# Side-chain replacements in a minibinder against a VapC toxin

The target was a type II toxin-antitoxin system VapC family toxin from an Alphaproteobacteria bacterium.

Target sequence: MRLLVDTHALLWWLTDNPRLSYAAEAAIADPDNDVFVSACIGYEIAYKQRLGRLPALPESLTRRLEREGIGAMPVSLGHALAAAALPGPHRDPWDRIMMAQALAEHCHVVTVDRVFADYNVPVLW

Starting binder: QSREERKQQRLEYAEIRERRKEILKNNPEFLPQQKAFDYILDYGDSDDDDDDDDDDDDEFNYKYIKKLSEIFLRIIFSVDDELYKKLLKKKKKQ

The two are predicted to dock like this:
Amino acid sequence: MRLLVDTHALLWWLTDNPRLSYAAEAAIADPDNDVFVSACIGYEIAYKQRLGRLPALPESLTRRLEREGIGAMPVSLGHALAAAALPGPHRDPWDRIMMAQALAEHCHVVTVDRVFADYNVPVLW
Amino acid sequence: QSREERKQQRLEYAEIRERRKEILKNNPEFLPQQKAFDYILDYGDSDDDDDDDDDDDDEFNYKYIKKLSEIFLRIIFSVDDELYKKLLKKKKKQ
Repeated sequence: MRLLVDTHALLWWLTDNPRLSYAAEAAIADPDNDVFVSACIGYEIAYKQRLGRLPALPESLTRRLEREGIGAMPVSLGHALAAAALPGPHRDPWDRIMMAQALAEHCHVVTVDRVFADYNVPVLW
Repeated sequence: QSREERKQQRLEYAEIRERRKEILKNNPEFLPQQKAFDYILDYGDSDDDDDDDDDDDDEFNYKYIKKLSEIFLRIIFSVDDELYKKLLKKKKKQ
């Protein structure tokens, strides 16, 4: 199974937070699954850190993802255009990019957010 | 990093992760830092921009909570590094 992990799920995974559901934790841990994080999540985290809204990581996110065997998924022009074209009112650009990426790249999104299912994106929680 | 390399990394990291969970469970002195990190995730995500409803006490407390949350991340990553070093030493003795 191909998994695309959202910002909160990633941060909960990295810190052993019990708010991560047992199903999400088991899926991310399963070695037969391919686990990815979108580049747009990297932007979101780094930008919030620059604004002082998230603490700094002790090492680069790129290096941490590599150590844990989590892939970084680039945002293509195709992904961005598809995200803008999604039919529906949801306004968060990072969510829309992840929805478009998940559909294009055949991923389940690991997220607590129900809005992804409203866009016919498979969700795992 | 190829698909096969990522799979191997996740297999190796699974044991480190389980041992980290046990260490954190047995060291409740880290709980305040963990709760501070939880607060930052919840608070930072709940508002677009206008959450400076200008309580000076809230601003002061928020800076303290951010400091604790940063310490928590350093604890987590330091524990992982020590466990990884032990794993590498065990492999060399084989």

All structures and effects came from comparing computed predictions, not from measurement.

## 1. D45G+D49G

With D45G+D49G, predicted binding ended up about where it began. Binder Asp45 had rested against target His8 and paired with Lys48, but also lay near the target's like-charged Glu44. Glycine removed attraction and repulsion together, perhaps an even trade. Binder Asp49 had only grazed target Arg53. The starting sequence remained the working design.

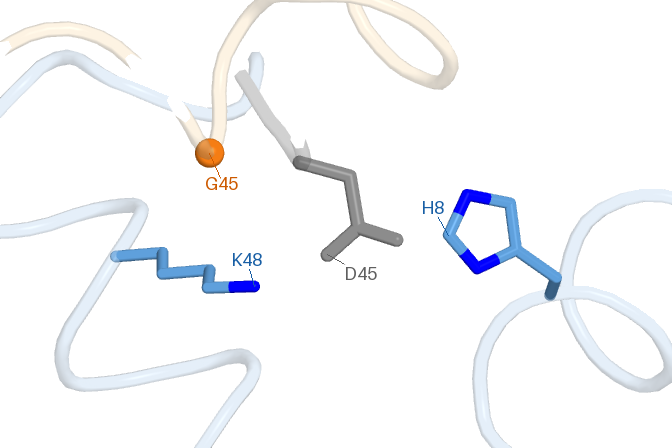
D45G beside target His8 and Lys48, with the old side chain gray, the new one orange and target residues blue. The close-ups each come from a single predicted structure, whose polar contacts are dashed; only those that persist from model to model count as bonds in the text.

## 2. R10V

The R10V mutant and the working design were predicted to bind about equally. Arg10, in binder helix 1, had hydrogen-bonded to the target backbone at Ile28, Asp30 and Asn33. Valine instead leaned on target Pro31, while binder Tyr13 reached target Trp13. The new packing may have compensated, but the replacement was not kept.

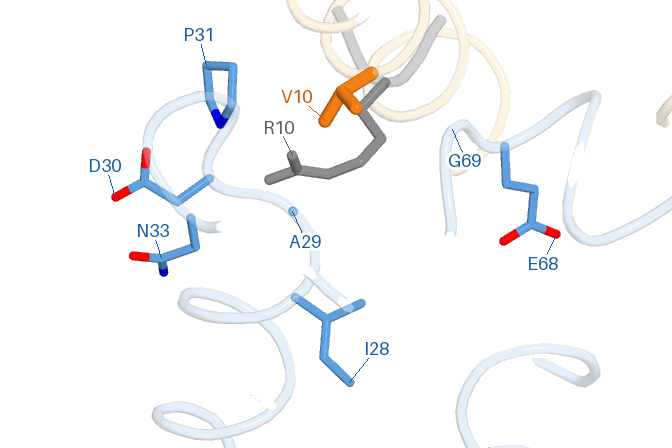
R10V with target Ile28, Asp30, Pro31 and Asn33.

## 3. Q1W+R74M

Q1W+R74M pushed predicted binding downward. At the binder's N-terminus, tryptophan still touched target Glu66 but lacked the hydrogen bond to its backbone. Met74, in helix 3, preserved the contact with target Pro58. Binder Arg17 also lost its bond to target Trp13. Neither replacement could be blamed alone.

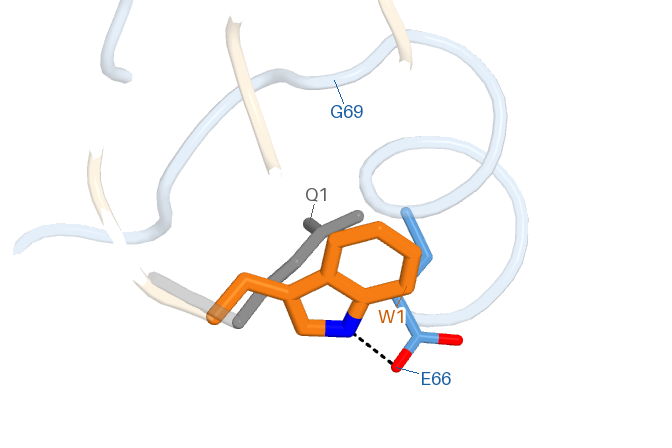
Q1W near target Glu66 and Gly69.

## 4. R10H

The computed verdict on R10H was that it mattered little. Histidine kept arginine's hydrogen bond to the backbone of target Ile28 and exchanged the others for one to Glu68. Like valine, it suggested that arginine's network was replaceable, though Arg10 stayed.

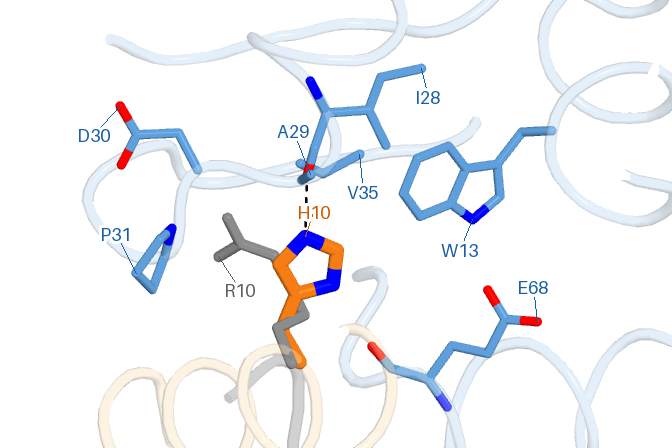
R10H among target Ile28, Asp30, Val35 and Glu68.

## 5. R6K+L24F

As for R6K+L24F, the binder was expected to bind about as well as before. Its Arg6 had lain against target Phe36 and Gly69, whereas lysine only brushed Gly69 and Gly71. Farther along helix 1, Phe24 lost leucine's faint contact with target Asp16. These contacts seemed dispensable, and the working design stood.

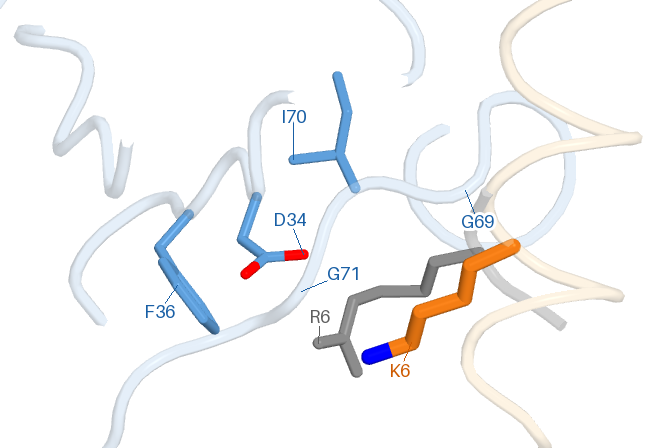
R6K beside target Phe36, Gly69 and Gly71.

## 6. D47L+F72L

Against the working design, D47L+F72L was predicted to bind tighter. Leu47, in a binder loop, made no lasting target contact, and Leu72, in helix 3, touched target Thr15 as phenylalanine had. Elsewhere, binder Phe37 reached target Leu11 and binder Glu70 bonded to the backbone of target Ala56, while binder Arg17 and Arg20 lost hydrogen bonds.

The smaller side chain at 72 may have let the helices settle differently, but neither replacement was tested alone. Both were carried forward.

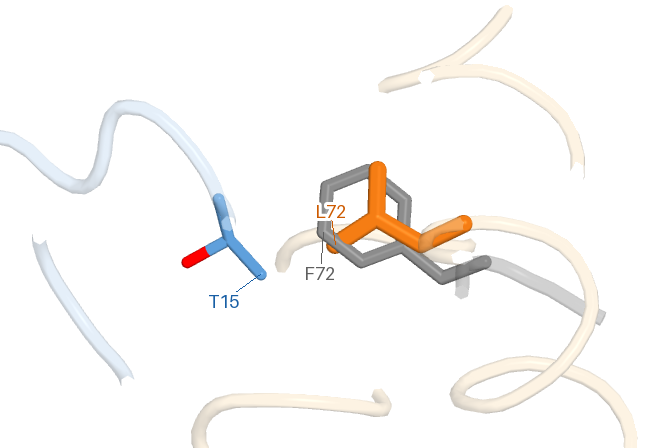
F72L next to target Thr15.

## 7. F37Y+E70Q

F37Y+E70Q left modelled binding essentially unmoved. Tyr37, in binder helix 2, retained the ring's contacts with target Leu11, Thr15 and Pro55 and added a hydrogen bond to the Leu11 backbone. Binder Gln70 kept the bond to target Ala56, but its packing shifted there from Pro55. The pair was not adopted.

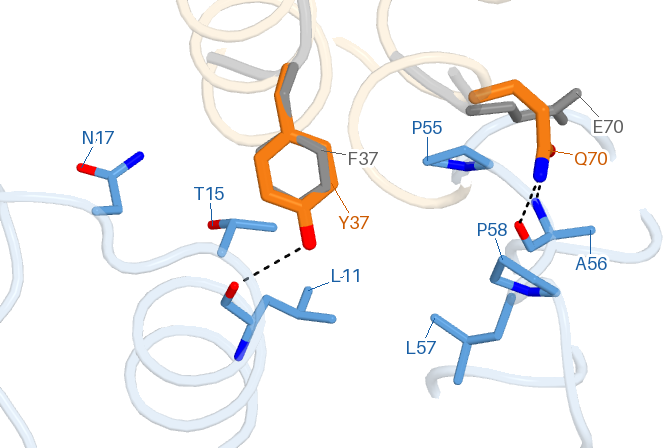
F37Y+E70Q with target Leu11, Thr15, Pro55 and Ala56.

## 8. Q1A+D42W

The prediction for Q1A+D42W was unfavorable. Binder Ala1 lost contact with target Glu66. In helix 2, Trp42 lay against target Trp12 and Arg19 but gave up aspartate's salt bridge to Arg19. Added aromatic surface apparently could not repay the lost polar contacts, though either replacement could have been responsible.

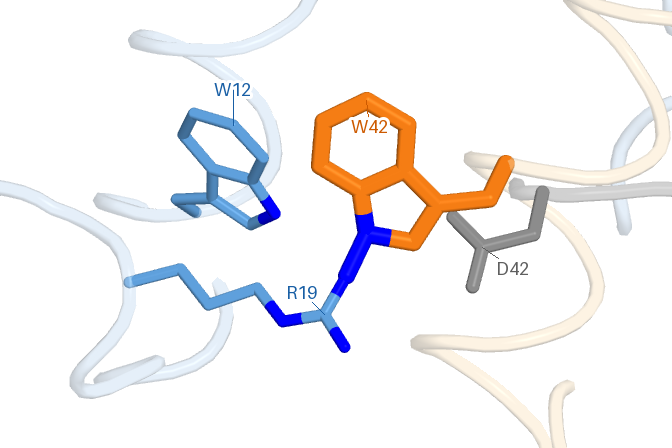
D42W beside target Trp12 and Arg19.

## 9. Y13R

With Y13R, the binder ended up with weaker predicted binding. Tyr13, in its first helix, had rested on target Glu68. Arginine formed a salt bridge there but also approached target Arg64. On this patch of mixed charge, repulsion or loss of the ring may have outweighed the new pairing.

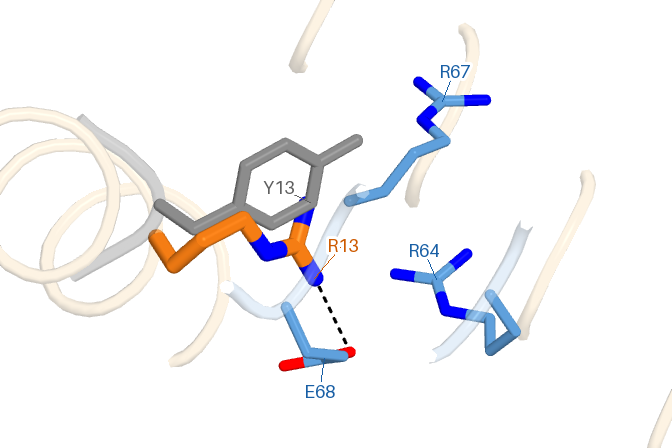
Y13R among target Arg64, Arg67 and Glu68.

## 10. D48E

D48E and the working design were about level in computed binding. The binder's loop residue Asp48 had paired with target Arg53, while the longer glutamate found no stable partner. A salt bridge from a presumably mobile loop seemed worth little. Asp48 stayed.

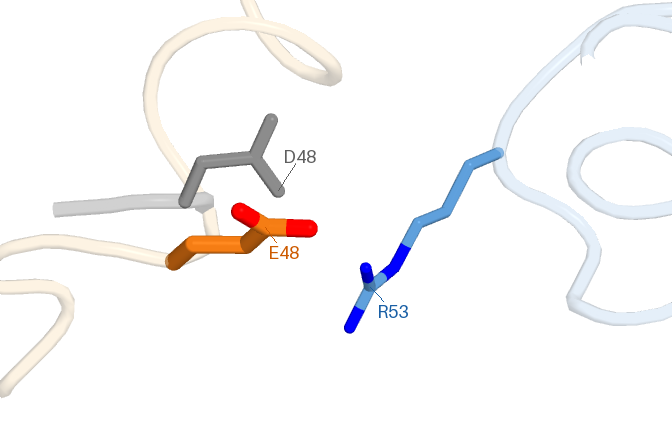
D48E near target Arg53.

## 11. D42N

D42N drove expected affinity down. Binder Asn42 still hydrogen-bonded to target Arg19, but the salt bridge was gone. Because asparagine is nearly the size of aspartate but neutral, this mutant pointed to charge as the useful property, consistent with Q1A+D42W.

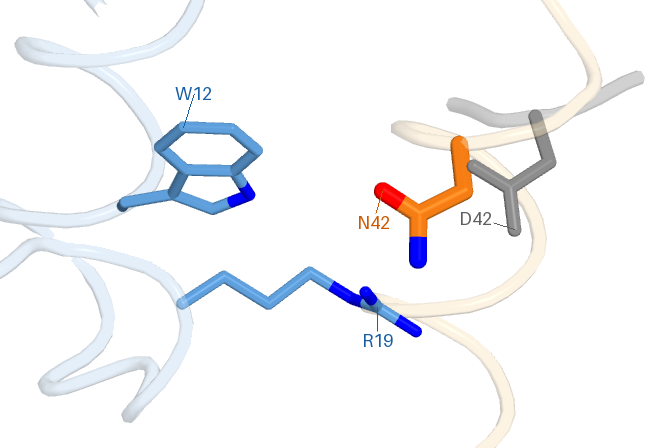
D42N with target Trp12 and Arg19.

## 12. D80Y

D80Y was computed to be strongly detrimental. Asp80, in binder helix 3, had formed a salt bridge with target Arg64; tyrosine lay against Arg67 instead. Binder Glu70 also lost its bond to target Ala56, and binder Leu72 left target Thr15. Removing the charge and adding bulk probably disturbed the seating of the helix.

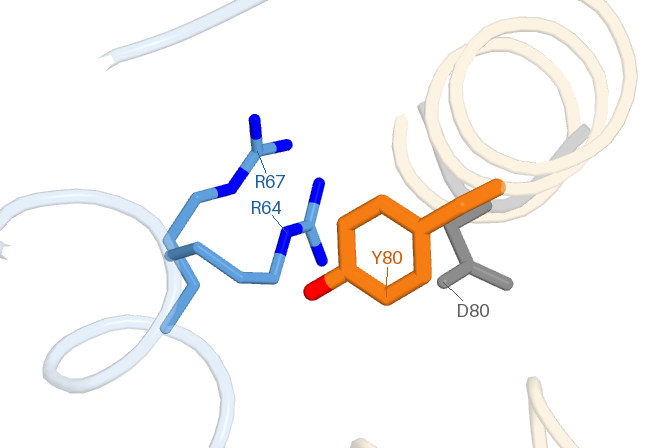
D80Y beside target Arg64 and Arg67.

## 13. F37L+E70V

As for F37L+E70V, modelled binding came out worse. Binder Leu37 reached only target Thr15, losing Leu11 and Pro55. Binder Val70 still touched target Pro55 but lost the hydrogen bond to Ala56, which a nonpolar side chain cannot supply. Either loss might have explained the decline.

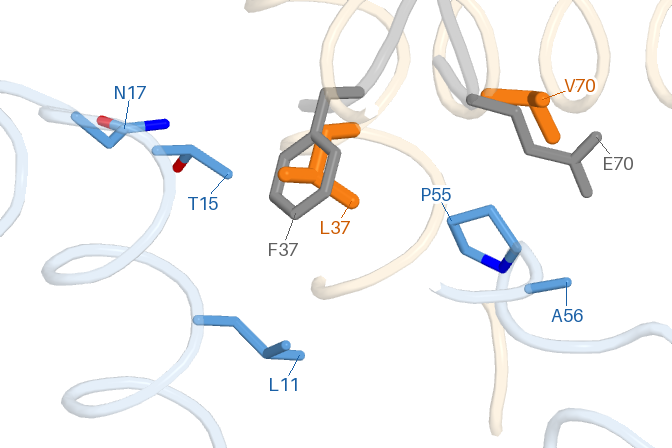
F37L+E70V among target Leu11, Thr15, Pro55 and Ala56.

## 14. F37Y

Compared with the working design, the F37Y mutant was predicted to bind tighter. Tyrosine preserved the packing against target Leu11, Thr15 and Pro55 and bonded to the Leu11 backbone, presumably through its hydroxyl. Binder Asp45 also gained a bond to target His8, and binder Leu73 reached target Thr15.

F37Y joined the working design. Its success alone implied that E70Q had cancelled the benefit in mutant 7.

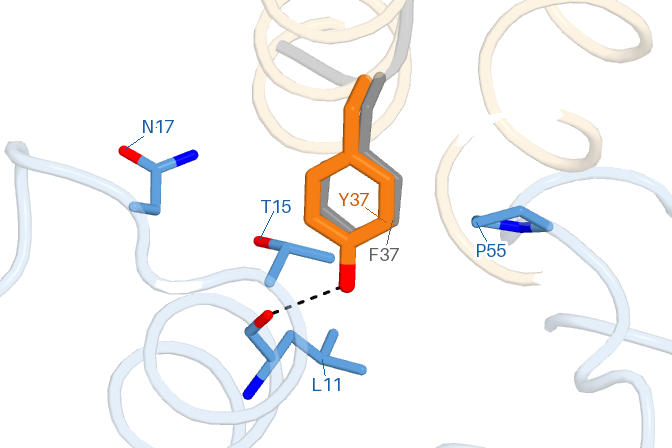
F37Y with target Leu11, Thr15 and Pro55.

## 15. Y13E+K66M

Y13E+K66M moved predicted binding downward. In the updated working design, Tyr13 hydrogen-bonded to target Arg64 and Glu68. Glutamate lost those bonds and put negative charge beside Glu68. In binder helix 3, Met66 exchanged lysine's contact with target Gly52 for Arg53, Leu54 and Pro55. The pair alone could not show which change was costly.

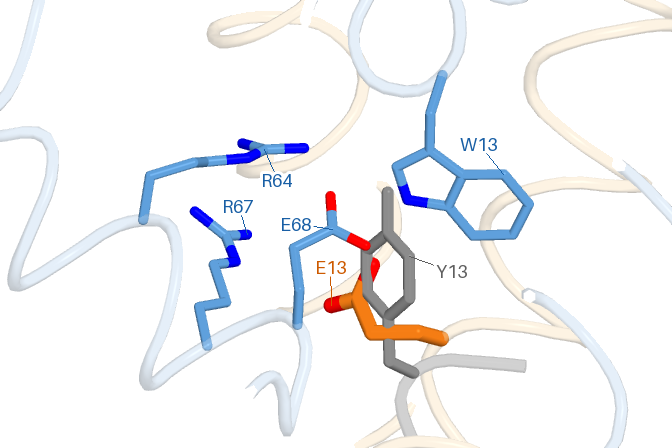
Y13E near target Arg64, Arg67 and Glu68.

## 16. Q34M+G44D

The computed verdict on Q34M+G44D was a large loss. Both sat in binder helix 2, where position 34 only skimmed the target before and after. Gly44 had grazed target Arg53, whereas aspartate formed salt bridges with target Lys48 and Arg53.

Those attractive contacts did not explain the result. Crowding was one possibility, since binder Glu70 and Leu73 lost some packing, but the replacements were never separated.

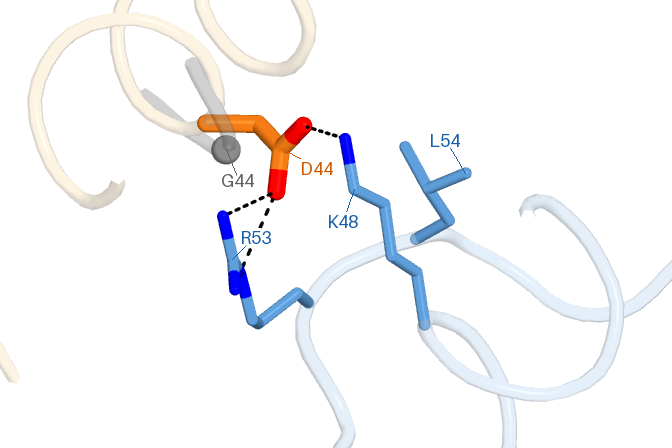
G44D beside target Lys48, Arg53 and Leu54.

## 17. Y13E

With Y13E alone, the binder was predicted to bind worse. Glutamate again lost tyrosine's hydrogen bonds and sat near target Glu68, so the decline did not require K66M. Since arginine had also fared poorly, this position appeared to suit a neutral, hydrogen-bonding ring better than either charge.

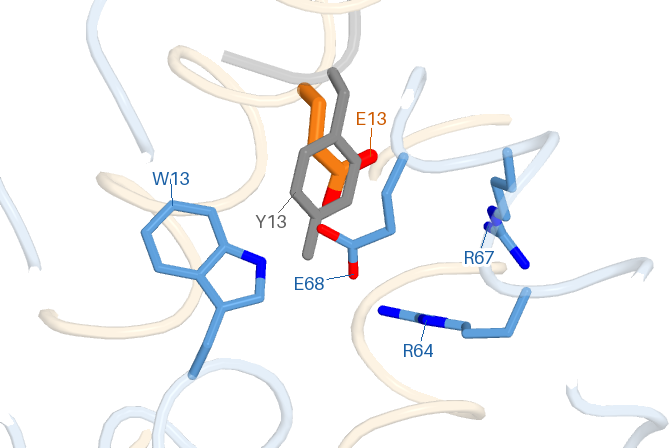
Y13E with target Trp13, Arg64, Arg67 and Glu68.

## What this target wanted from a binder

The best design carried F37Y+D47L+F72L. It had a confidently modelled interface and was predicted to bind better than the start.

Final binder: QSREERKQQRLEYAEIRERRKEILKNNPEFLPQQKAYDYILDYGDSLDDDDDDDDDDDEFNYKYIKKLSEILLRIIFSVDDELYKKLLKKKKKQ

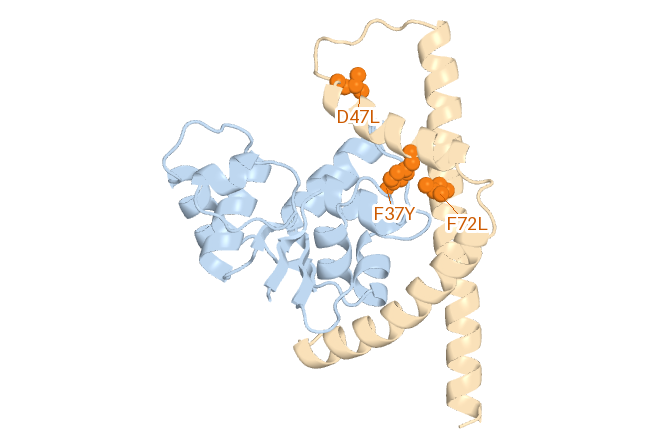
The final complex, with the target pale blue, the binder pale orange and the side chains from F37Y+D47L+F72L as orange spheres.

The predictions favored tyrosine at binder position 37, packed among target Leu11, Thr15 and Pro55 and bonded to the backbone. Nearby, they favored keeping binder Glu70 against target Ala56. Binder Leu47 and Leu72 were supported only as a pair, and in the final model they touched target Arg53 and Thr15, respectively. The binder's Leu73, Ile76 and Phe77 extended the hydrophobic surface but were never varied.

At the charged patches, the predictions favored binder Asp42 facing target Arg19 and especially binder Asp80 facing target Arg64, with neutral Tyr13 bridging the target's Arg64 and Glu68. Binder position 10 and the acidic residues at 45, 48 and 49 tolerated the replacements tried.

The predictions disfavored removing the charge at binder position 42 or 80, or adding one at 13. They also went against F37L+E70V, both pairs that replaced Gln1, and particularly Q34M+G44D, where new salt bridges accompanied much weaker predicted binding.